Student: What is the target?

Tutor: It is a helix-turn-helix domain-containing protein, possibly just one domain of it. The site combines a helical surface with neighbouring strands and loops, and our binder is an 89-residue minibinder.

Student: Here are the sequences.

Target: MEDRWLSVEEIAQYLGISKDTVYTWISRKKMPAHKIGRLWKFRKDEVDTWVRDGKARNFKEGEDQ

Starting binder: QSLRDKLEKAKVELVEKLKKTPGLSKDALKLYNFFASRSADELLEKFSKMSVEELNLIQIDVMAIYYKYLGEEGDEMADAMEEIIESKQ

Predicted structure:
């Protein structure tokens, strides 16, 4: 997977989350995303930085095991 | 036909589908009420005054709720909103 635009399906798979969570993170947590028509595309490096900055964390999730 | 008619059809579908859905979150109920409380004409006027950024966030919320509760992409409403968004760019 090279340096290219990722789809919602691809970024969801990369992060191990559902597509609805991706949409929610765009709207609620400002997950970096780029709109092409009504499709949302992602740059892996932008998303990685956003995750590393702790911005995916919301309100407590609390249990991972 | 017209954008208004597309929006009305999409709104009726969204409202009907979510009305039948038990267990909507607080945020999903807010989105439902936003669409359910307004006519297509009122929605068009409200959307025409919103920024593209604001419209994109509502469109995303529609898609998120459709996928989470209905297993769908919300194509009808997303497409109708996209026509409005494109008209502002």
């Amino acid at each position: 997977m090279e340096d290219r635009w990722l789809s919602v399906e691809e970024i969801a798979q990369y992060l191990g989350i559902s597509k609805d969570t991706v949409y929610t993170w765009i709207s609620r947590k400002k997950m970096p995303a780029h709109k092409i028509g009504r499709l949302w595309k992602f740059r892996k490096d932008e998303v990685d930085t956003w995750v590393r900055d702790g911005k995916a964390r919301n309100f407590k999730e609390g249990e991972d095991q | 036909q017209s954008l208004r008619d597309k929006l009305e059809k999409a709104k009726v579908e969204l409202v009907e589908k979510l009305k039948k859905t038990p267990g909507l979150s607080k945020d999903a109920l807010k989105l439902y009420n936003f669409f359910a409380s307004r006519s297509a004409d009122e929605l068009l006027e409200k959307f025409s005054k919103m920024s593209v950024e604001e419209l994109n966030l509502i469109q995303i919320d529609v898609m998120a709720i459709y996928y989470k509760y209905l297993g769908e992409e919300g194509d009808e409403m997303a497409d109708a909103m996209e026509e409005i968004i494109e008209s502002k760019q």

How do they fit together?

Tutor: All structures and binding outcomes here are computational estimates, and none has been measured. The binder's helix 4 lies across the target's Tyr23, Ile26, Ser27 and Trp40. The following loop and helix 5 reach the target's Lys19, Lys35 and Arg38. Each variant carries replacements in the binder and is compared with the parent, the best design so far.

Student: What does D61R do?

Tutor: Computed binding goes down sharply. In helix 4, the binder's Asp61 hydrogen-bonds to the target's Ser27 and forms a salt bridge with its Arg28. The variant has no reliable pose, but arginine would presumably set one positive charge against another.

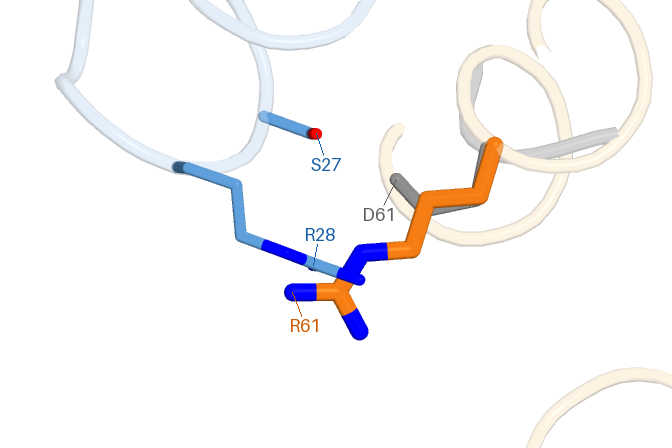
D61R laid onto the parent's pose near Ser27 and Arg28, with the old side chain gray, the new one orange and target residues blue. The close-ups each come from a single predicted structure, whose polar contacts are dashed; the text goes by what most predictions agree on, which may be fewer bonds.

Student: And D61G, at the same position?

Tutor: The modelled interaction gets weaker, though less drastically, and the pose is again uncertain. Glycine brings no repelling charge, but it has no side chain to engage the target's Ser27 or Arg28, and it tends to loosen helices.

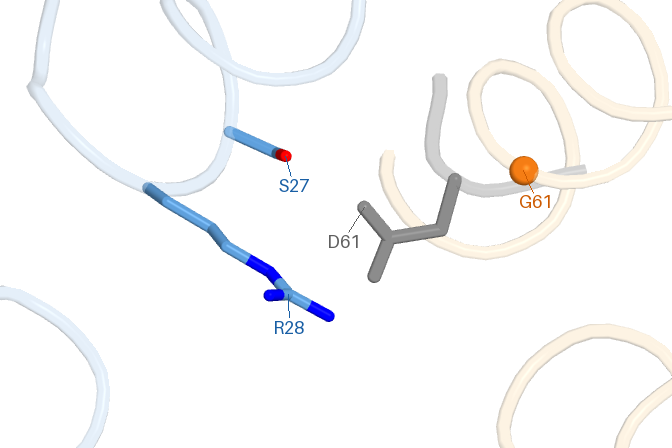
D61G beside the target's Ser27 and Arg28.

Student: What about D75Q with E82M?

Tutor: Computed binding goes a long way down. The binder's Asp75, in the loop, pairs with the target's Arg38, while Glu82 in helix 5 pairs with the target's Lys35 and rests against Gly37 and Arg38. Removing both negative charges probably hurts, but no trustworthy pose emerges and the effects cannot be separated.

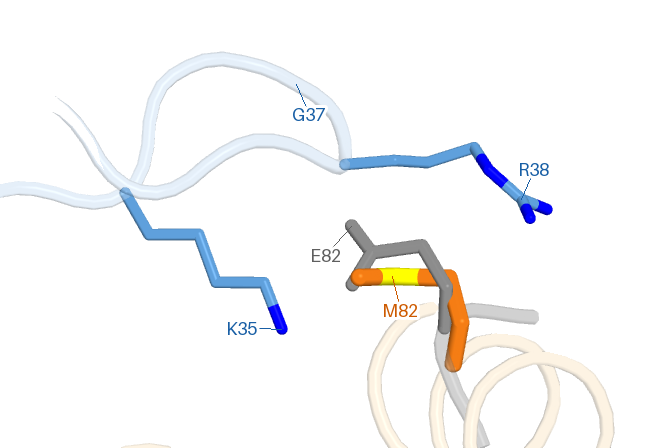
E82M with the target's Lys35, Gly37 and Arg38.

Student: How does Y67A with D79N fare?

Tutor: The modelled interaction gets much stronger, so this becomes the parent. In helix 4, Tyr67 lay against the target's Lys19 and Asp20; alanine keeps those contacts and also meets its Tyr23. In helix 5, Asn79 hydrogen-bonds to the target's Arg38 where aspartate made a salt bridge. The binder's Glu72 also takes over from Glu73 as the partner of the target's Lys19. A smaller residue may let helix 4 settle closer, though neither replacement can be credited alone.

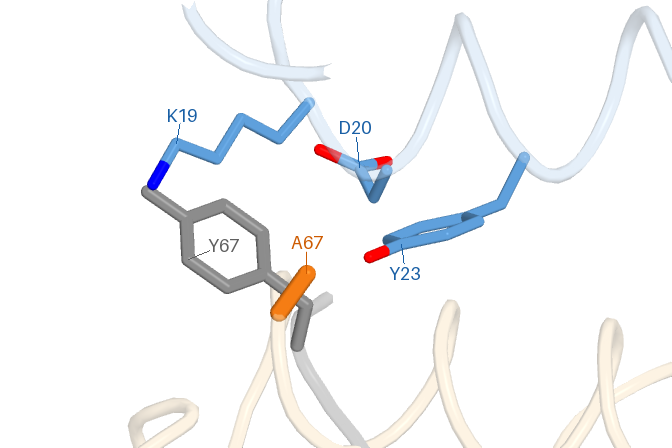
Y67A with the target's Lys19, Asp20 and Tyr23.

Student: Suppose we combine M63Y and A67Y?

Tutor: Computed binding goes down steeply. In helix 4, Tyr63 keeps methionine's contact with the target's Tyr23 and adds hydrogen bonds to its Arg38. However, the binder's Ala64 and restored Tyr67 both lose touch with that Tyr23, and the target's Lys19 returns to Glu73. The bulky rings may hold the helix away.

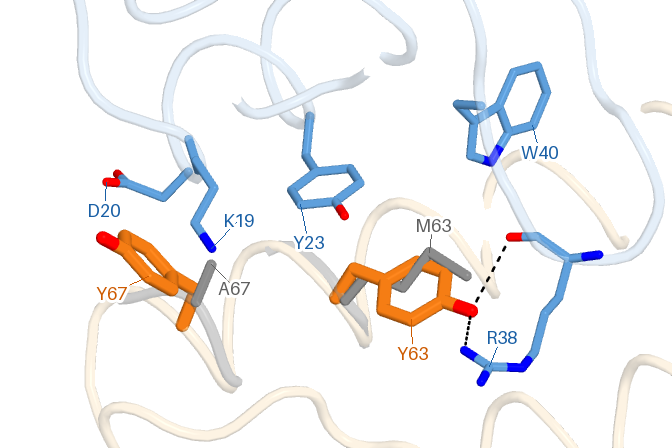
M63Y and A67Y among the target's Lys19, Asp20, Tyr23, Arg38 and Trp40.

Student: What happens with Q59Y and K68G?

Tutor: The modelled interaction gets far weaker. In the parent's helix 4, Gln59 hydrogen-bonds to the target's Lys35, and Lys68 lies against its Asp20. The variant cannot be placed with confidence, so lost polar contacts and a glycine within the helix are only possible causes.

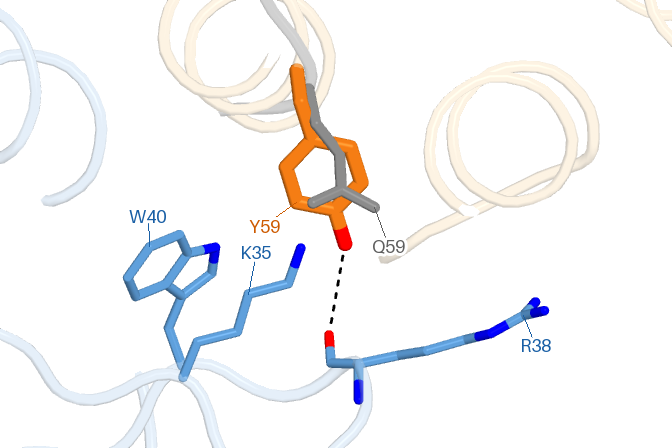
Q59Y near the target's Lys35, Arg38 and Trp40.

Student: And I85Y?

Tutor: Down goes computed binding. The binder's Ile85, in helix 5, only grazes the target's Lys35, whereas tyrosine sits firmly against it. That fuller contact does not explain the decline.

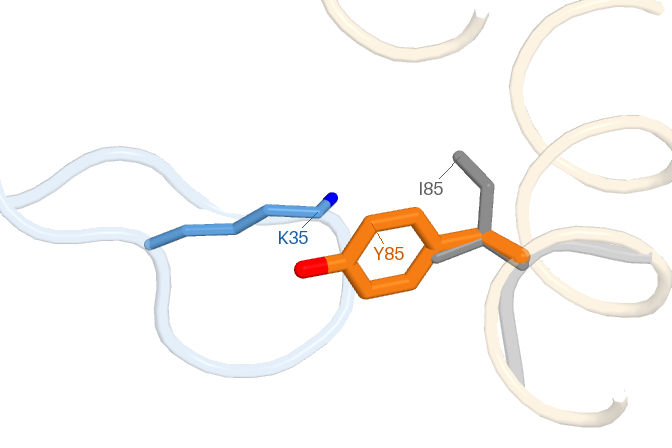
I85Y beside the target's Lys35.

Student: What does D27L change?

Tutor: Computed binding stays about level, and the parent is kept. The binder's Asp27, in helix 2, forms a salt bridge with the target's Arg28, which leucine merely brushes. That bridge seems dispensable, perhaps because the binder's Asp61 also pairs with this arginine.

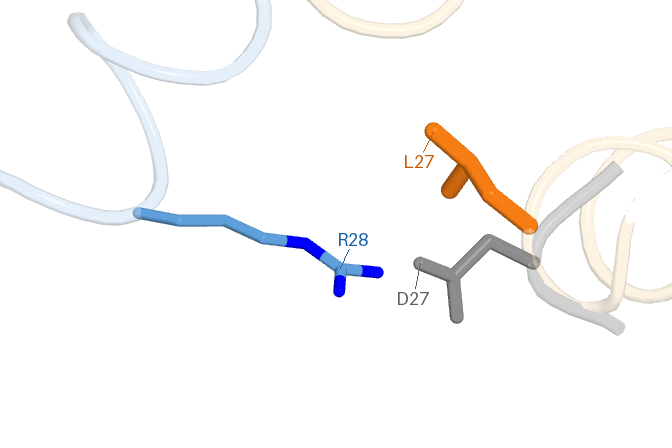
D27L beside the target's Arg28.

Student: How about L57H together with I60M?

Tutor: They make the modelled interaction weaker. Both sit in helix 4, where His57 touches the target's Ser27 as leucine did. Met60 keeps isoleucine's contacts with the target's Tyr23, Ile26 and Trp40 and adds Ser27, but the binder's Ala67 parts from Tyr23. This variant alone cannot tell us which replacement matters.

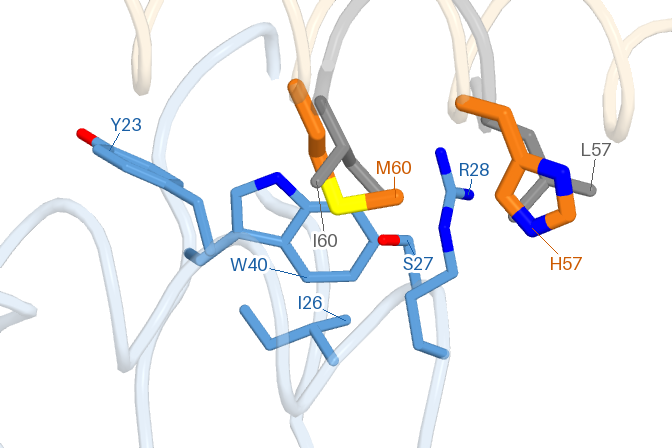
L57H and I60M with the target's Tyr23, Ile26, Ser27, Arg28 and Trp40.

Student: What comes of A64L?

Tutor: Computed binding goes down by a wide margin. The binder's Ala64, in helix 4, faces the target's Tyr23, and leucine reaches its Thr24 too. The target's Lys19 switches from the binder's Glu72 to Glu73. My inference is that the helices lie too close here to take a larger side chain comfortably.

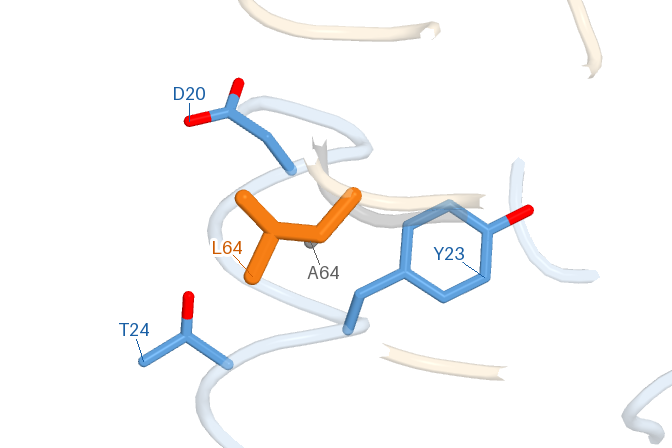
A64L against the target's Asp20, Tyr23 and Thr24.

Student: And I60M by itself?

Tutor: The modelled interaction gets weaker, so this replacement is costly even without L57H. Methionine touches the target's Ile26, Ser27 and Trp40, but here both it and the binder's Ala67 lose the target's Tyr23. A long, flexible chain may fit this hydrophobic patch less snugly than a branched one.

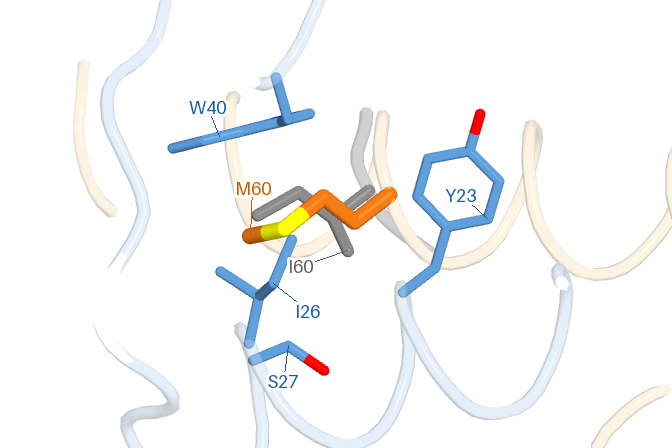
I60M with the target's Tyr23, Ile26, Ser27 and Trp40.

Student: What about I60N plus A64K?

Tutor: Computed binding goes down heavily. Asn60 trades hydrophobic packing for hydrogen bonds to the target's Trp40 and the backbone of its Tyr23. Lys64 still meets that Tyr23, reaches the target's Asp20 and hydrogen-bonds to its Thr24, while the binder's Ala67 loses the target's Lys19 and Asp20. The new bonds apparently cannot offset the lost packing, the added bulk, or both.

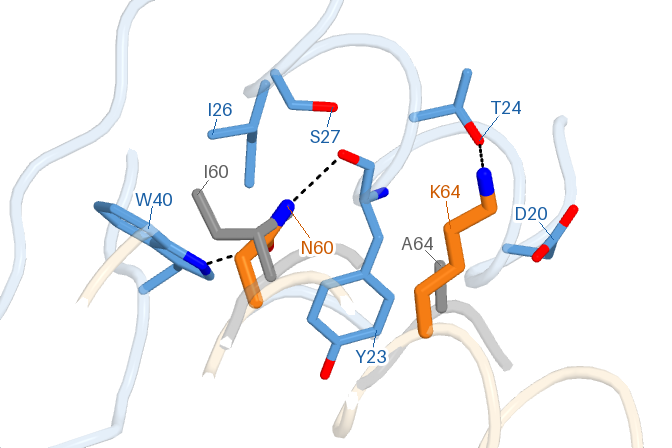
I60N and A64K among the target's Asp20, Tyr23, Thr24, Ile26, Ser27 and Trp40.

Student: Where does M63R with E72M lead?

Tutor: To a much weaker modelled interaction. Arg63 still lies against the target's Tyr23, but in the loop Met72 only skims the target's Lys19 and Tyr23, giving up glutamate's salt bridge to that lysine. Elsewhere, the binder's Asn56 gains the target's Trp40, and Glu86 pairs with its Arg38. Both replacements make the binder more positive, which probably suits this basic surface poorly.

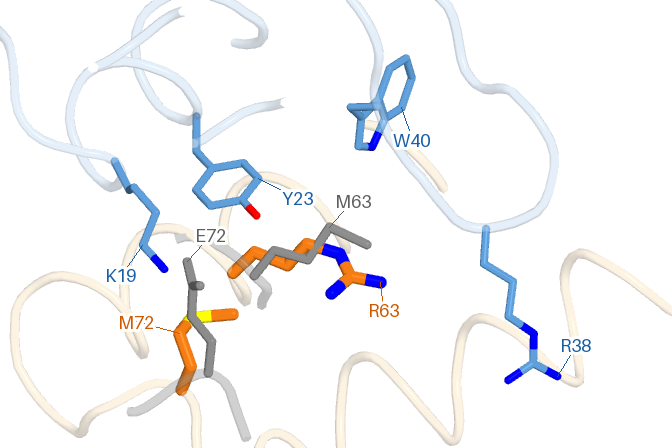
M63R and E72M near the target's Lys19, Tyr23, Arg38 and Trp40.

Student: What is the effect of D75S?

Tutor: Computed binding goes down. The binder's Asp75 holds the target's Arg38 through a salt bridge and a backbone hydrogen bond, whereas serine hardly reaches it. The binder's Ala67 also loses the target's Lys19. Serine is shorter and uncharged, so it likely anchors the loop less well.

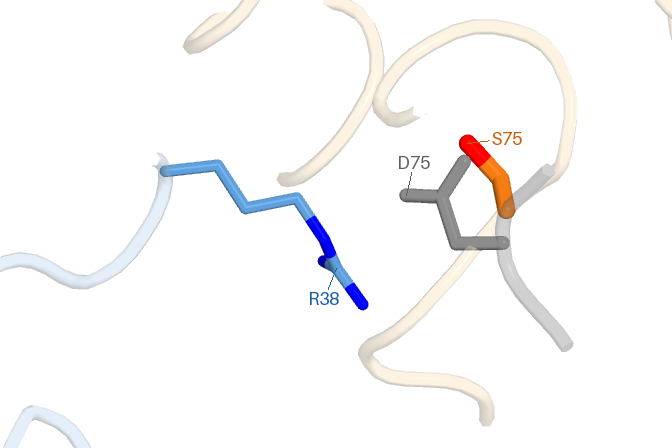
D75S beside the target's Arg38.

Student: And M63Y on its own?

Tutor: It makes the modelled interaction weaker. Tyrosine keeps the target's Tyr23, adds Trp40 and hydrogen-bonds to Arg38, including its backbone. Yet the binder's Ala67 loses the target's Lys19 and Tyr23, and Glu73 replaces Glu72 at that lysine, so the ring may displace its neighbours. The loss was larger with A67Y included, which supports keeping position 67 small.

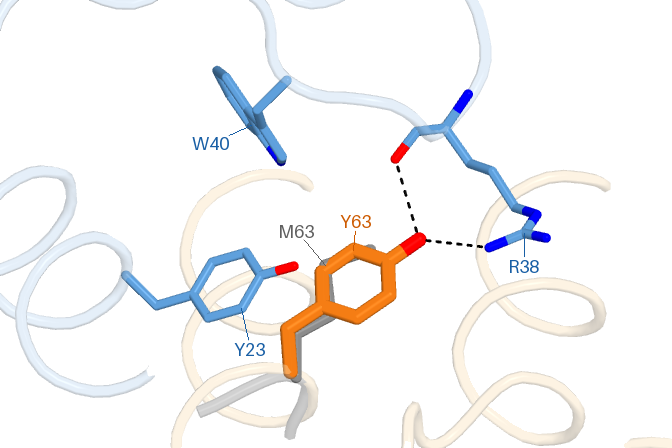
M63Y with the target's Tyr23, Arg38 and Trp40.

Student: How does E82D compare?

Tutor: Computed binding goes down here. Aspartate keeps the salt bridge to the target's Lys35 and the contact with its Arg38, but no longer touches Gly37. Since the charge is unchanged, glutamate's extra length seems to matter.

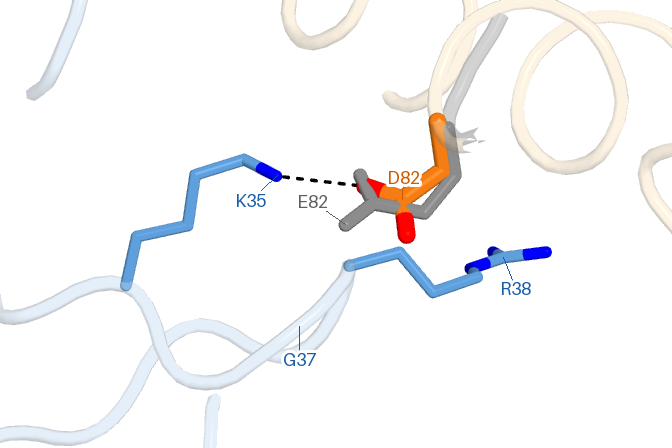
E82D with the target's Lys35, Gly37 and Arg38.

Student: What does I60L give?

Tutor: The modelled interaction gets stronger, and this variant is the new parent. Leucine retains the target's Tyr23, Ile26 and Trp40 and adds its Ser27. Methionine also reached Ser27, so that contact alone is no explanation. Leucine's branched shape may fit better, and it generally suits a helix better than isoleucine does.

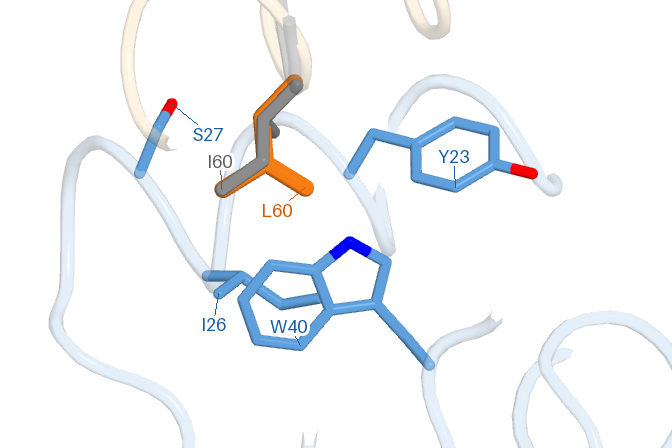
I60L against the target's Tyr23, Ile26, Ser27 and Trp40.

Student: And E82V?

Tutor: With valine, computed binding goes down. It touches the target's Arg38 but loses Gly37 and the salt bridge to Lys35. Farther away, the binder's Asp61 loses its hydrogen bond to the target's Ser27. Valine lacks both the charge and the reach this position appears to need.

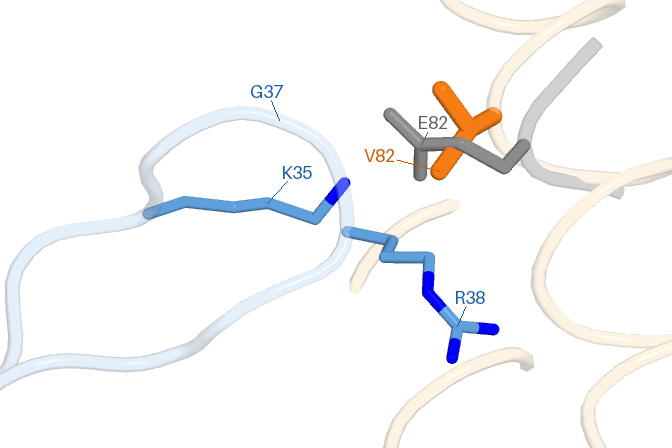
E82V near the target's Lys35, Gly37 and Arg38.

Student: What about A67K with E82L?

Tutor: The modelled interaction gets very much weaker, and the pose is unresolved. Lysine would put a long, positive side chain where alanine nestles against the target's Lys19, Asp20 and Tyr23. Leucine cannot reproduce glutamate's salt bridge to the target's Lys35. Either could contribute.

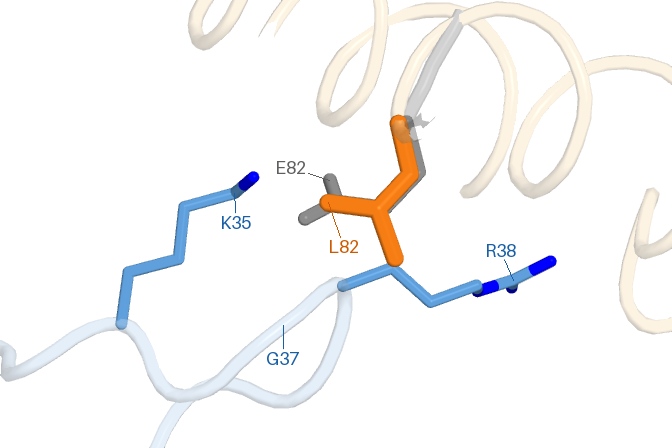
E82L laid onto the parent's pose near the target's Lys35, Gly37 and Arg38.

Student: Which design is best overall?

Tutor: The one carrying I60L, Y67A and D79N. Its computed binding is far above that of the start, and its interface is predicted with confidence.

Final binder: QSLRDKLEKAKVELVEKLKKTPGLSKDALKLYNFFASRSADELLEKFSKMSVEELNLIQLDVMAIYAKYLGEEGDEMANAMEEIIESKQ

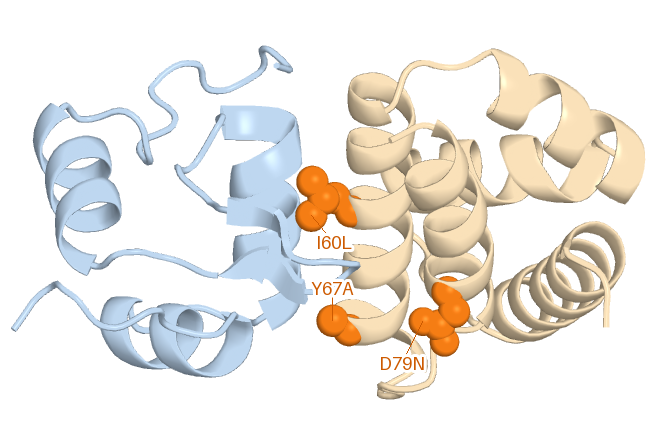
The final complex, with the target pale blue, the binder pale orange and the side chains that differ from the start as orange spheres.

Student: So what does this target want from a binder?

Tutor: The predictions favor a close-fitting helix 4 with a branched hydrophobic residue at position 60, preferably leucine, against the target's Tyr23, Ile26, Ser27 and Trp40. Nearby, they favor methionine at 63 and small alanines at 64 and 67.

Around that core, they favor acidic partners for the target's basic residues: Asp61 for Arg28, Asp75 for Arg38, the longer Glu82 for Lys35, and a loop glutamate for Lys19, which is Glu73 in the final model. Not every acid is needed, since the binder's Asp27 seems expendable and neutral Asn79 is accommodated alongside Ala67.

They argue against extra bulk at 63, 64 and 67, methionine at 60, shortening or neutralising Glu82, and adding positive charge opposite the target's lysines and arginines.